User: The target is a response regulator transcription factor from Paenibacillus.

Target sequence: MEKKLILVEGCPKWGERIRNQLECDRENWIVQCHINRLENFQECISNCSDCIDAAVVDVHEEGHFSGLELLRKIKEEFNCPIVVLSSHVDLEWMIEANQAGMNNFLGKSYLHELPSIIRHTMKCNPLWSNSSVQLLIENHSRLLYESRSKVLTHMEKEILRLVYKGYTLSRVQEELCIAERTVKNHINRILKKLQVNSSKEAAQLAHHKKMLHT

Starting minibinder sequence: MSERERLRAEIAFYDFLIEGVEDEIARLKRETPPDDEEAQRIIRELRRLRMQYRMLRESPEMQLRAL

Folding the sequences together gives this model.
Amino acid sequence: MEKKLILVEGCPKWGERIRNQLECDRENWIVQCHINRLENFQECISNCSDCIDAAVVDVHEEGHFSGLELLRKIKEEFNCPIVVLSSHVDLEWMIEANQAGMNNFLGKSYLHELPSIIRHTMKCNPLWSNSSVQLLIENHSRLLYESRSKVLTHMEKEILRLVYKGYTLSRVQEELCIAERTVKNHINRILKKLQVNSSKEAAQLAHHKKMLHT
Amino acid sequence: MSERERLRAEIAFYDFLIEGVEDEIARLKRETPPDDEEAQRIIRELRRLRMQYRMLRESPEMQLRAL
């Protein structure tokens, strides 16, 4: 019995790996539609049958393509089970994919389990529909947000210590032996984390809050 | 067959979540000083989360071994 899939994958190498894994499985998987660009969505779905058994969506962005944007559209059009593939767990895809109605997810390092995950997803409620698991995933997402949005890195602290001592940004570049672009990227991240408008203001705030200790 | 597959799927689900926690702990240790109180608080909470995922993973793992 054929099982019909939609595959959303922008990377040709990953597309090949996914297809190979499905071809090695005992079930007859047919990738009826492979969406590798946002522009192809309408053409692909107009050629699909009404009976799609599942969708596999890679959420890793490669250039101009995002699988998360298409996940919502696929759910609306087909209302089929959706398995999300990702190289890593992060806040953006977990929140958006869950809200868009993903049914399961799988790390790319576990690709050999993809057919099993698809079959599970077709027969069972999503694992995170369990309220205890849902709370842990929400806590996981919050911790990732705090870690990335509120914690100054060692390099960021070093930059702010020098600014607090009165160094200009060109002096900071010399002292730390890093390029101007790199310093500016760090400063932009610091300003966003501390919600201030200048490196001098950031250094004063961080010092006042005792964030610059080693 | 379906039972064994279901259990493997559950294990893979928790393993991926645990991997994400371990990656973030490693990143924080690499990128922040060891006396950064906020980073250390987050690491402790991530370790607690990892333990909770591991506890959930135990049941499908034991059931799989019993098959």

Model: All structures and outcomes here are computed predictions rather than measurements.

User: What does p.Ala9Val + p.Glu10Met do to the binder?

Model: It is predicted to stabilize the complex greatly and becomes the best design so far. In the binder's first helix, Val9 keeps alanine's contacts with the target's Ile117 and His120 and adds Ser116, while Met10 only grazes the target's Leu127, against which glutamate packed. The binder's Arg8 also gains a hydrogen bond to Ser116. Valine may fill the space better, though neither substitution is tested alone.

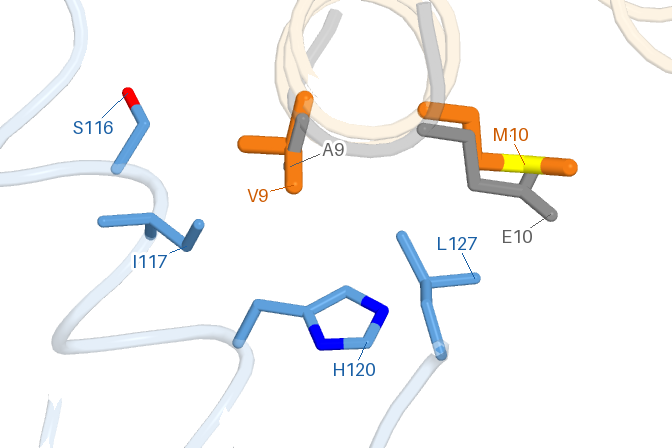
p.Ala9Val + p.Glu10Met beside Ser116, Ile117, His120 and Leu127, with old side chains gray, new ones orange and target residues blue. Dashes in these pictures mark polar contacts in a single prediction; only those that persist from model to model count as bonds in the text.

User: Building on that, what about p.Val9Leu + p.Phe16Trp + p.Arg27Trp + p.Arg48Val?

Model: Predicted affinity decreases. Leu9 reaches more of the target, but Trp16 loses phenylalanine's contacts with the target's Ser86, Ser87, Trp93 and Leu106, suggesting that the larger ring fits this pocket poorly. Trp27 still lies against the target's Arg148, and binder position 48 makes no lasting contact either way.

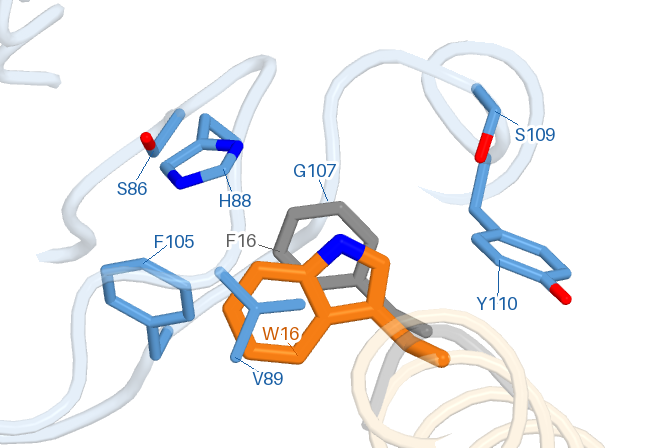
p.Phe16Trp among the target's Ser86, His88, Val89, Phe105 and Tyr110.

User: And p.Tyr14Phe + p.Asp15Asn?

Model: Predicted affinity is essentially unchanged, so the pair is not kept. Binder residue 14 still touches the target's Val133, and residue 15 its Tyr110. Neither the hydroxyl nor the negative charge appears essential.

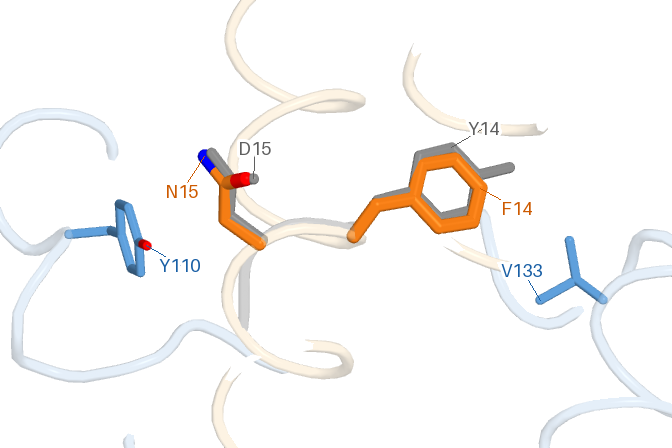
p.Tyr14Phe + p.Asp15Asn with the target's Val133 and Tyr110.

User: How does p.Glu5Gln + p.Glu38Leu fare?

Model: It is a poorer predicted binder. The binder's Glu5 forms salt bridges with the target's Arg26 and Arg119 and a hydrogen bond with Ser116, whereas neutral glutamine hardly reaches them. Leu38, in the second helix, removes a like charge near the target's Glu146 and adds contact with Lys150, but the lost bridges may outweigh this.

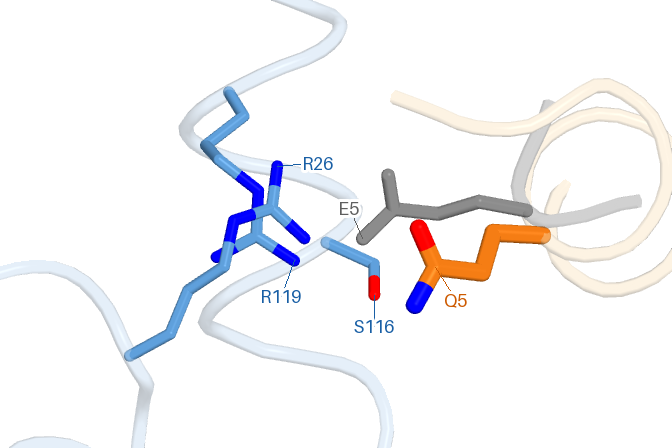
p.Glu5Gln near the target's Arg26, Ser116 and Arg119.

User: What happens with p.Arg41Glu + p.Leu49Asp?

Model: Predicted affinity decreases sharply, and the binder has no reliable placement, so its new contacts are unknown. In the best design so far, Arg41 forms a salt bridge with the target's Glu146, and Leu49 rests on the target's Leu136 and His140. Reversing one charge and putting another into a hydrophobic contact could both be costly.

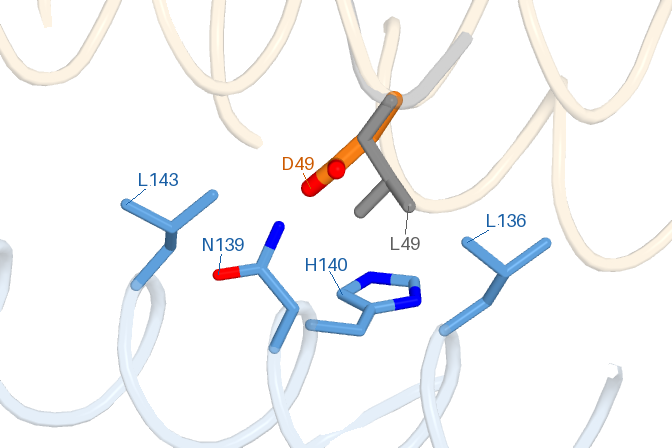
p.Leu49Asp, laid onto the earlier design's pose, near the target's Leu136, Asn139, His140 and Leu143.

User: What about p.Glu38Gln + p.Tyr53Phe?

Model: This is a much poorer predicted binder. Phe53 keeps the target's Leu136 and adds Ile137 but loses tyrosine's hydrogen bond to His140. Gln38 shifts from the target's Val151 to Lys150. The missing hydroxyl is a plausible cause, although the substitutions cannot be separated.

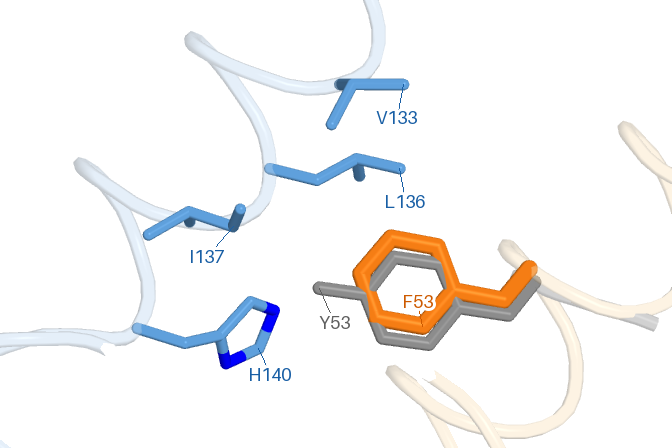
p.Tyr53Phe beside the target's Val133, Leu136, Ile137 and His140.

User: Does p.Phe13Ile + p.Leu56Tyr change anything?

Model: Predicted affinity stays about level, and neither substitution is carried forward. Ile13 retains the target's Phe105 and Leu127, exchanging Trp128 and Val133 for Ile117. Tyr56 keeps the target's Leu136 and adds Val133. This hydrophobic surface may accept different shapes, or a gain may offset a loss.

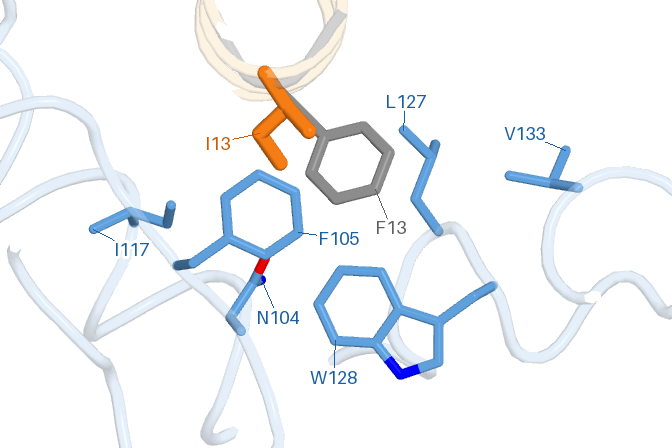
p.Phe13Ile among the target's Phe105, Ile117, Leu127, Trp128 and Val133.

User: How about p.Ala12Phe + p.Val21Phe?

Model: The pair is predicted to destabilize the complex severely, leaving no dependable binding arrangement. The binder's Ala12 sits against the target's Tyr110, and its Val21 against the target's His140. Both are small side chains where the first helix meets the target, so there may be no room for a ring at one or both.

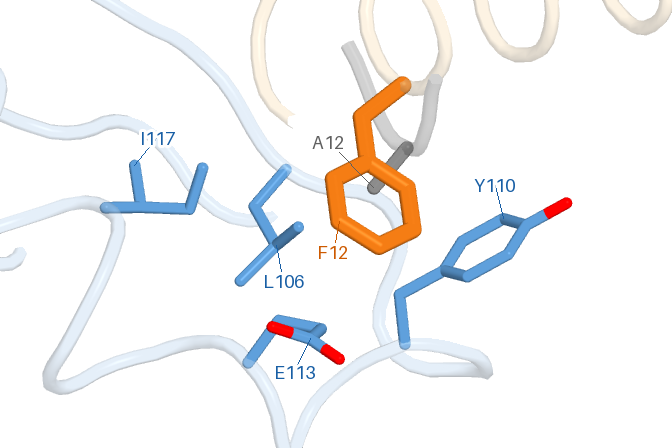
p.Ala12Phe near the target's Leu106, Tyr110, Glu113 and Ile117.

User: What comes of p.Arg8Pro + p.Leu17Met + p.Leu28Met + p.Leu49Phe?

Model: Predicted affinity decreases steeply, and where the binder would sit is uncertain. Proline cannot reproduce Arg8's salt bridge to the target's Glu113 or its hydrogen bond to Ser116, and it may distort the helix. The replaced leucines lay against the target's Phe105, Ser147, and Leu136 with His140, respectively, so disturbed packing could also contribute.

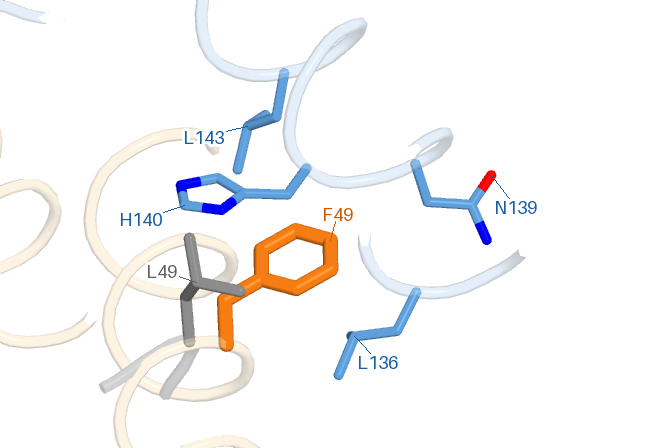
p.Leu49Phe near the target's Leu136, Asn139, His140 and Leu143.

User: And p.Glu19Lys + p.Gly20Glu + p.Arg27Phe + p.Pro60Asp?

Model: This variant is predicted to destabilize the complex. Lys19 loses glutamate's hydrogen bond to the target's Tyr110, while Glu20 brings a charge near the target's His88 and Val89 without firm contact. Phe27 removes a like charge beside the target's Arg148 and adds Val151, and binder residue 60 stays off the interface. The lost bond is one possible explanation.

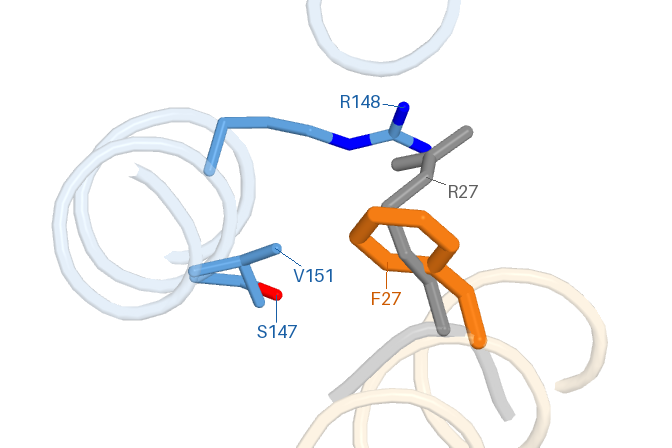
p.Arg27Phe beside the target's Ser147, Arg148 and Val151.

User: What is the result of p.Met1Ser + p.Asp15Asn + p.Pro33Asp + p.Leu46Phe?

Model: Predicted affinity increases, making this the best design so far. In the loop between the binder's helices, Pro33 simply rested on the target's His154 and Lys157, whereas Asp33 forms a hydrogen bond with the histidine and a salt bridge with the lysine. Phe46 keeps the target's Leu143 and adds Leu144. Ser1 gives up methionine's contacts with the target's Arg119 and His120, and Asn15 stays on its Tyr110. Charge pairing and fuller hydrophobic packing are likely contributors, though neither is isolated.

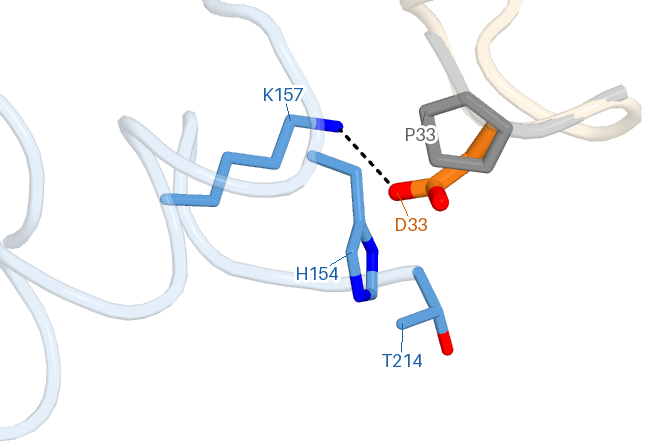
p.Pro33Asp with the target's His154, Lys157 and Thr214.

User: With all four carried forward, what does p.Leu49Val + p.Tyr53Met do?

Model: The result is a poorer predicted binder. Shorter Val49 loses leucine's packing against the target's His140 and only brushes Leu136. Met53 keeps Leu136 but, like phenylalanine earlier, lacks the hydrogen bond to His140. Both probably loosen the second helix's hold.

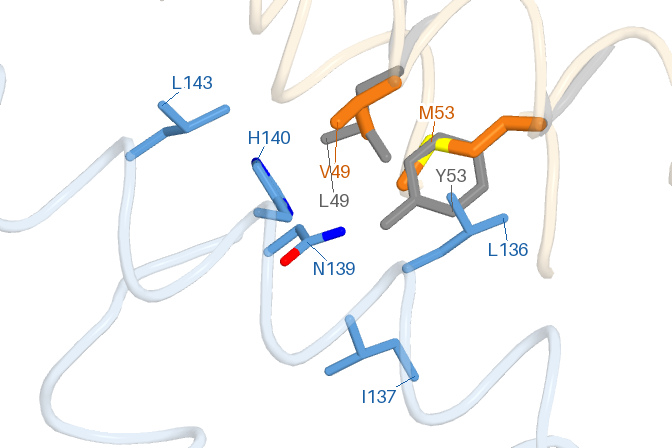
p.Leu49Val + p.Tyr53Met facing the target's Leu136, Asn139, His140 and Leu143.

User: What about p.Glu5Arg + p.Glu45Asn?

Model: Predicted affinity decreases. Arg5 replaces the salt bridges to the target's Arg26 and Arg119 with a positive charge close to Arg119. Asn45 stays on the target's Leu143 and removes a like charge near Glu146, but loses the salt bridge to Arg142. These target arginines appear to favor acidic partners.

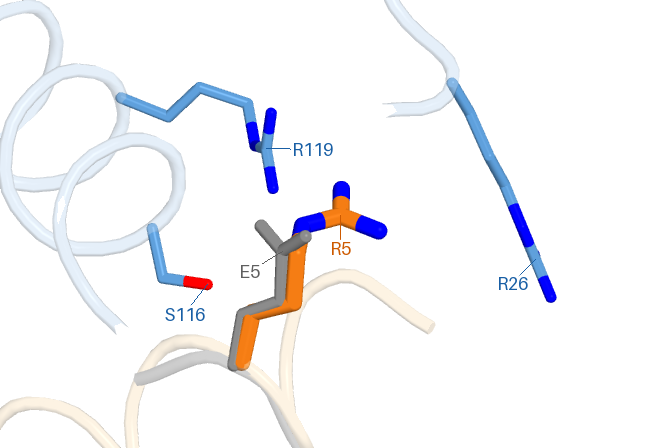
p.Glu5Arg near the target's Arg26, Ser116 and Arg119.

User: How does p.Glu19Met + p.Glu31Tyr + p.Asp35Ser + p.Tyr53Ile compare?

Model: It is predicted to destabilize the complex substantially. Met19 loses the hydrogen bond to the target's Tyr110, and Ile53 the one to its His140. Tyr31 moves to the target's Val151 and Lys193, giving up Thr153 and a backbone hydrogen bond with His154. Ser35 loses only a faint contact with the target's Thr214. Losing polar anchors across the interface may explain the large drop.

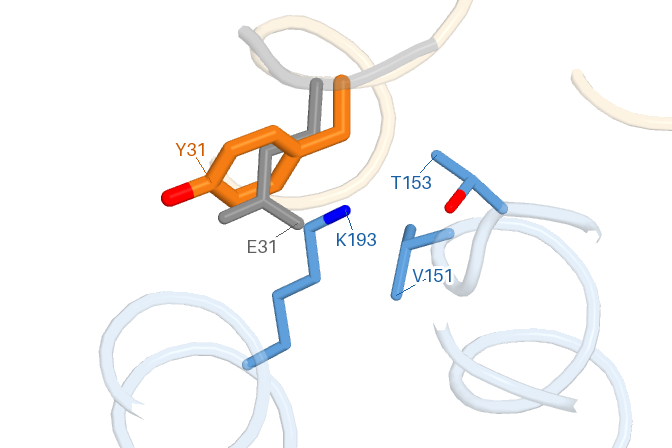
p.Glu31Tyr with the target's Val151, Thr153 and Lys193.

User: And p.Arg8Lys + p.Val9Ile + p.Leu17Val + p.Glu31Gln?

Model: This is a far poorer predicted binder. Lys8 keeps the positive charge, yet loses both the salt bridge to the target's Glu113 and the hydrogen bond to Ser116. Ile9 drops the target's Leu127, and shorter Val17 no longer packs against its Phe105 and Ile137. Gln31 preserves glutamate's contacts, which points toward the other substitutions. Similar chemistry seems insufficient when shape and reach differ.

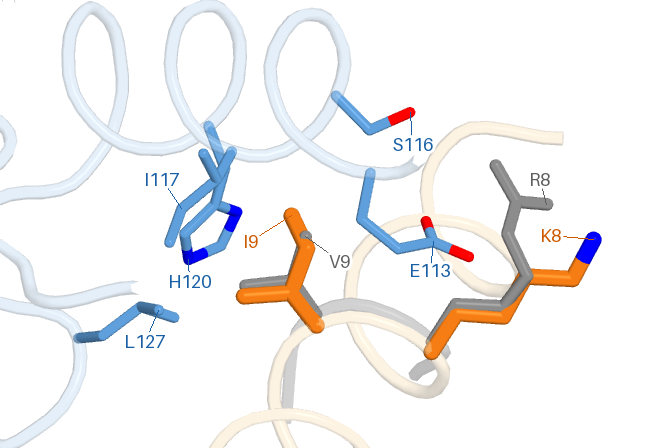
p.Arg8Lys + p.Val9Ile beside the target's Glu113, Ser116, Ile117, His120 and Leu127.

User: What does p.Ala39Trp + p.Phe46Ala give?

Model: The pair is predicted to destabilize the complex. Trp39 reaches the target's Ser147, Lys150 and Val151, where alanine was scarcely in contact. Ala46, however, keeps only the target's Leu143 and loses Leu144. The new ring may not make up for the space left at binder position 46.

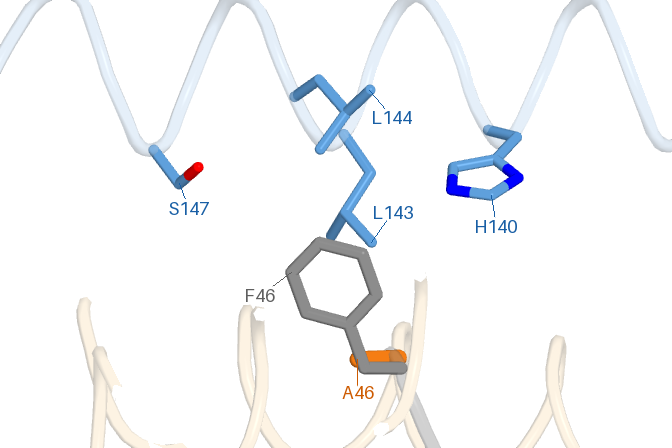
p.Phe46Ala facing the target's His140, Leu143, Leu144 and Ser147.

User: What happens with p.Phe16His + p.Asp33Gly?

Model: Predicted affinity decreases markedly. His16 gains a hydrogen bond to the target's Ser86 but loses Ser87 and Trp93, and its smaller, polar ring probably suits the partly hydrophobic pocket less well. Gly33 loses aspartate's bonds to the target's His154 and Lys157 and may make the binder's loop more flexible.

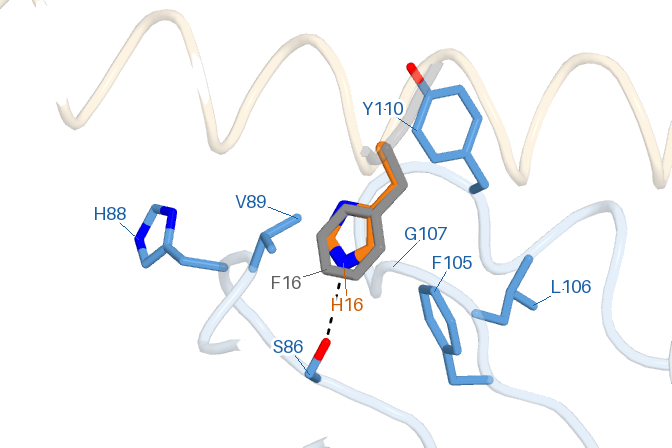
p.Phe16His among the target's Ser86, His88, Val89, Phe105 and Gly107.

User: How about p.Glu5Lys + p.Val9Leu + p.Asn15Phe + p.Phe16Leu?

Model: It is a poorer predicted binder. Lys5 leaves the target's Arg26 and Arg119 for Tyr110, which Phe15 no longer touches. Leu9 makes only light contact, and Leu16 slips out of phenylalanine's pocket, just skimming the target's Val89 and Leu91. The binder's Arg8 also loses its bonds to the target, suggesting that the first helix shifts as a whole.

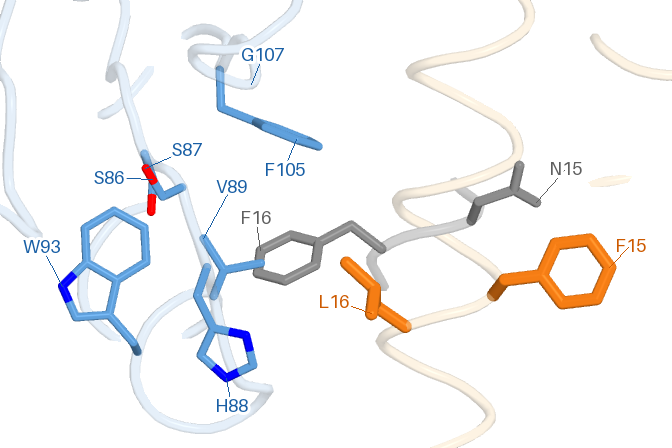
p.Asn15Phe + p.Phe16Leu near the target's Ser86, His88, Val89, Trp93 and Phe105.

User: Which design is best overall, and what does this target want from a binder?

Model: The best carries p.Met1Ser + p.Ala9Val + p.Glu10Met + p.Asp15Asn + p.Pro33Asp + p.Leu46Phe. It is a much better predicted binder than the start, with a confidently modelled interface.

Final sequence: SSERERLRVMIAFYNFLIEGVEDEIARLKRETDPDDEEAQRIIREFRRLRMQYRMLRESPEMQLRAL

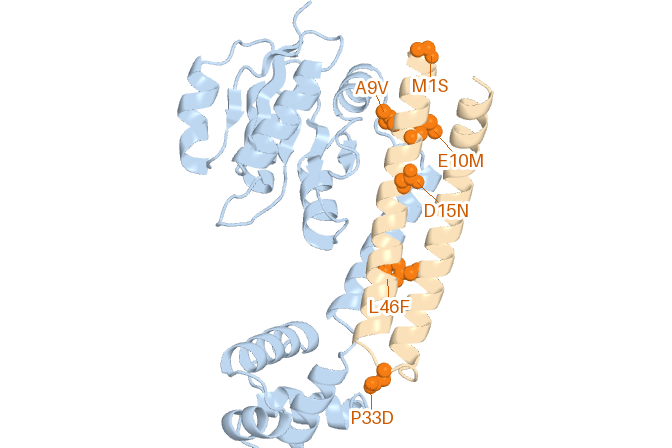
The whole final complex, with the target pale blue, the binder pale orange and side chains that differ from the start as orange spheres.

The predictions favor closely fitted hydrophobic side chains, though every inference rests on combined substitutions. On the binder's first helix, that means Val9 against the target's Ile117 and His120, Phe16 in the pocket lined by Val89, Trp93 and Phe105, and Leu17 on Phe105 and Ile137. Binder position 13 appears to accept phenylalanine or isoleucine. On the second helix, they favor Phe46 against the target's Leu143 and Leu144, Leu49 against Leu136 and His140, and Tyr53 with its hydrogen bond to His140.

Around this core, they favor complementary polar groups: the binder's Glu5 for the target's Arg26 and Arg119, Arg8 for Glu113 and Ser116, Glu19 for Tyr110, Asp33 for His154 and Lys157, Arg41 for Glu146, and Glu45 for Arg142.

They argue against removing or reversing those charges, placing proline in the first helix, putting rings at both binder positions 12 and 21, and replacing Phe16, Leu49 or Tyr53, even with similar side chains.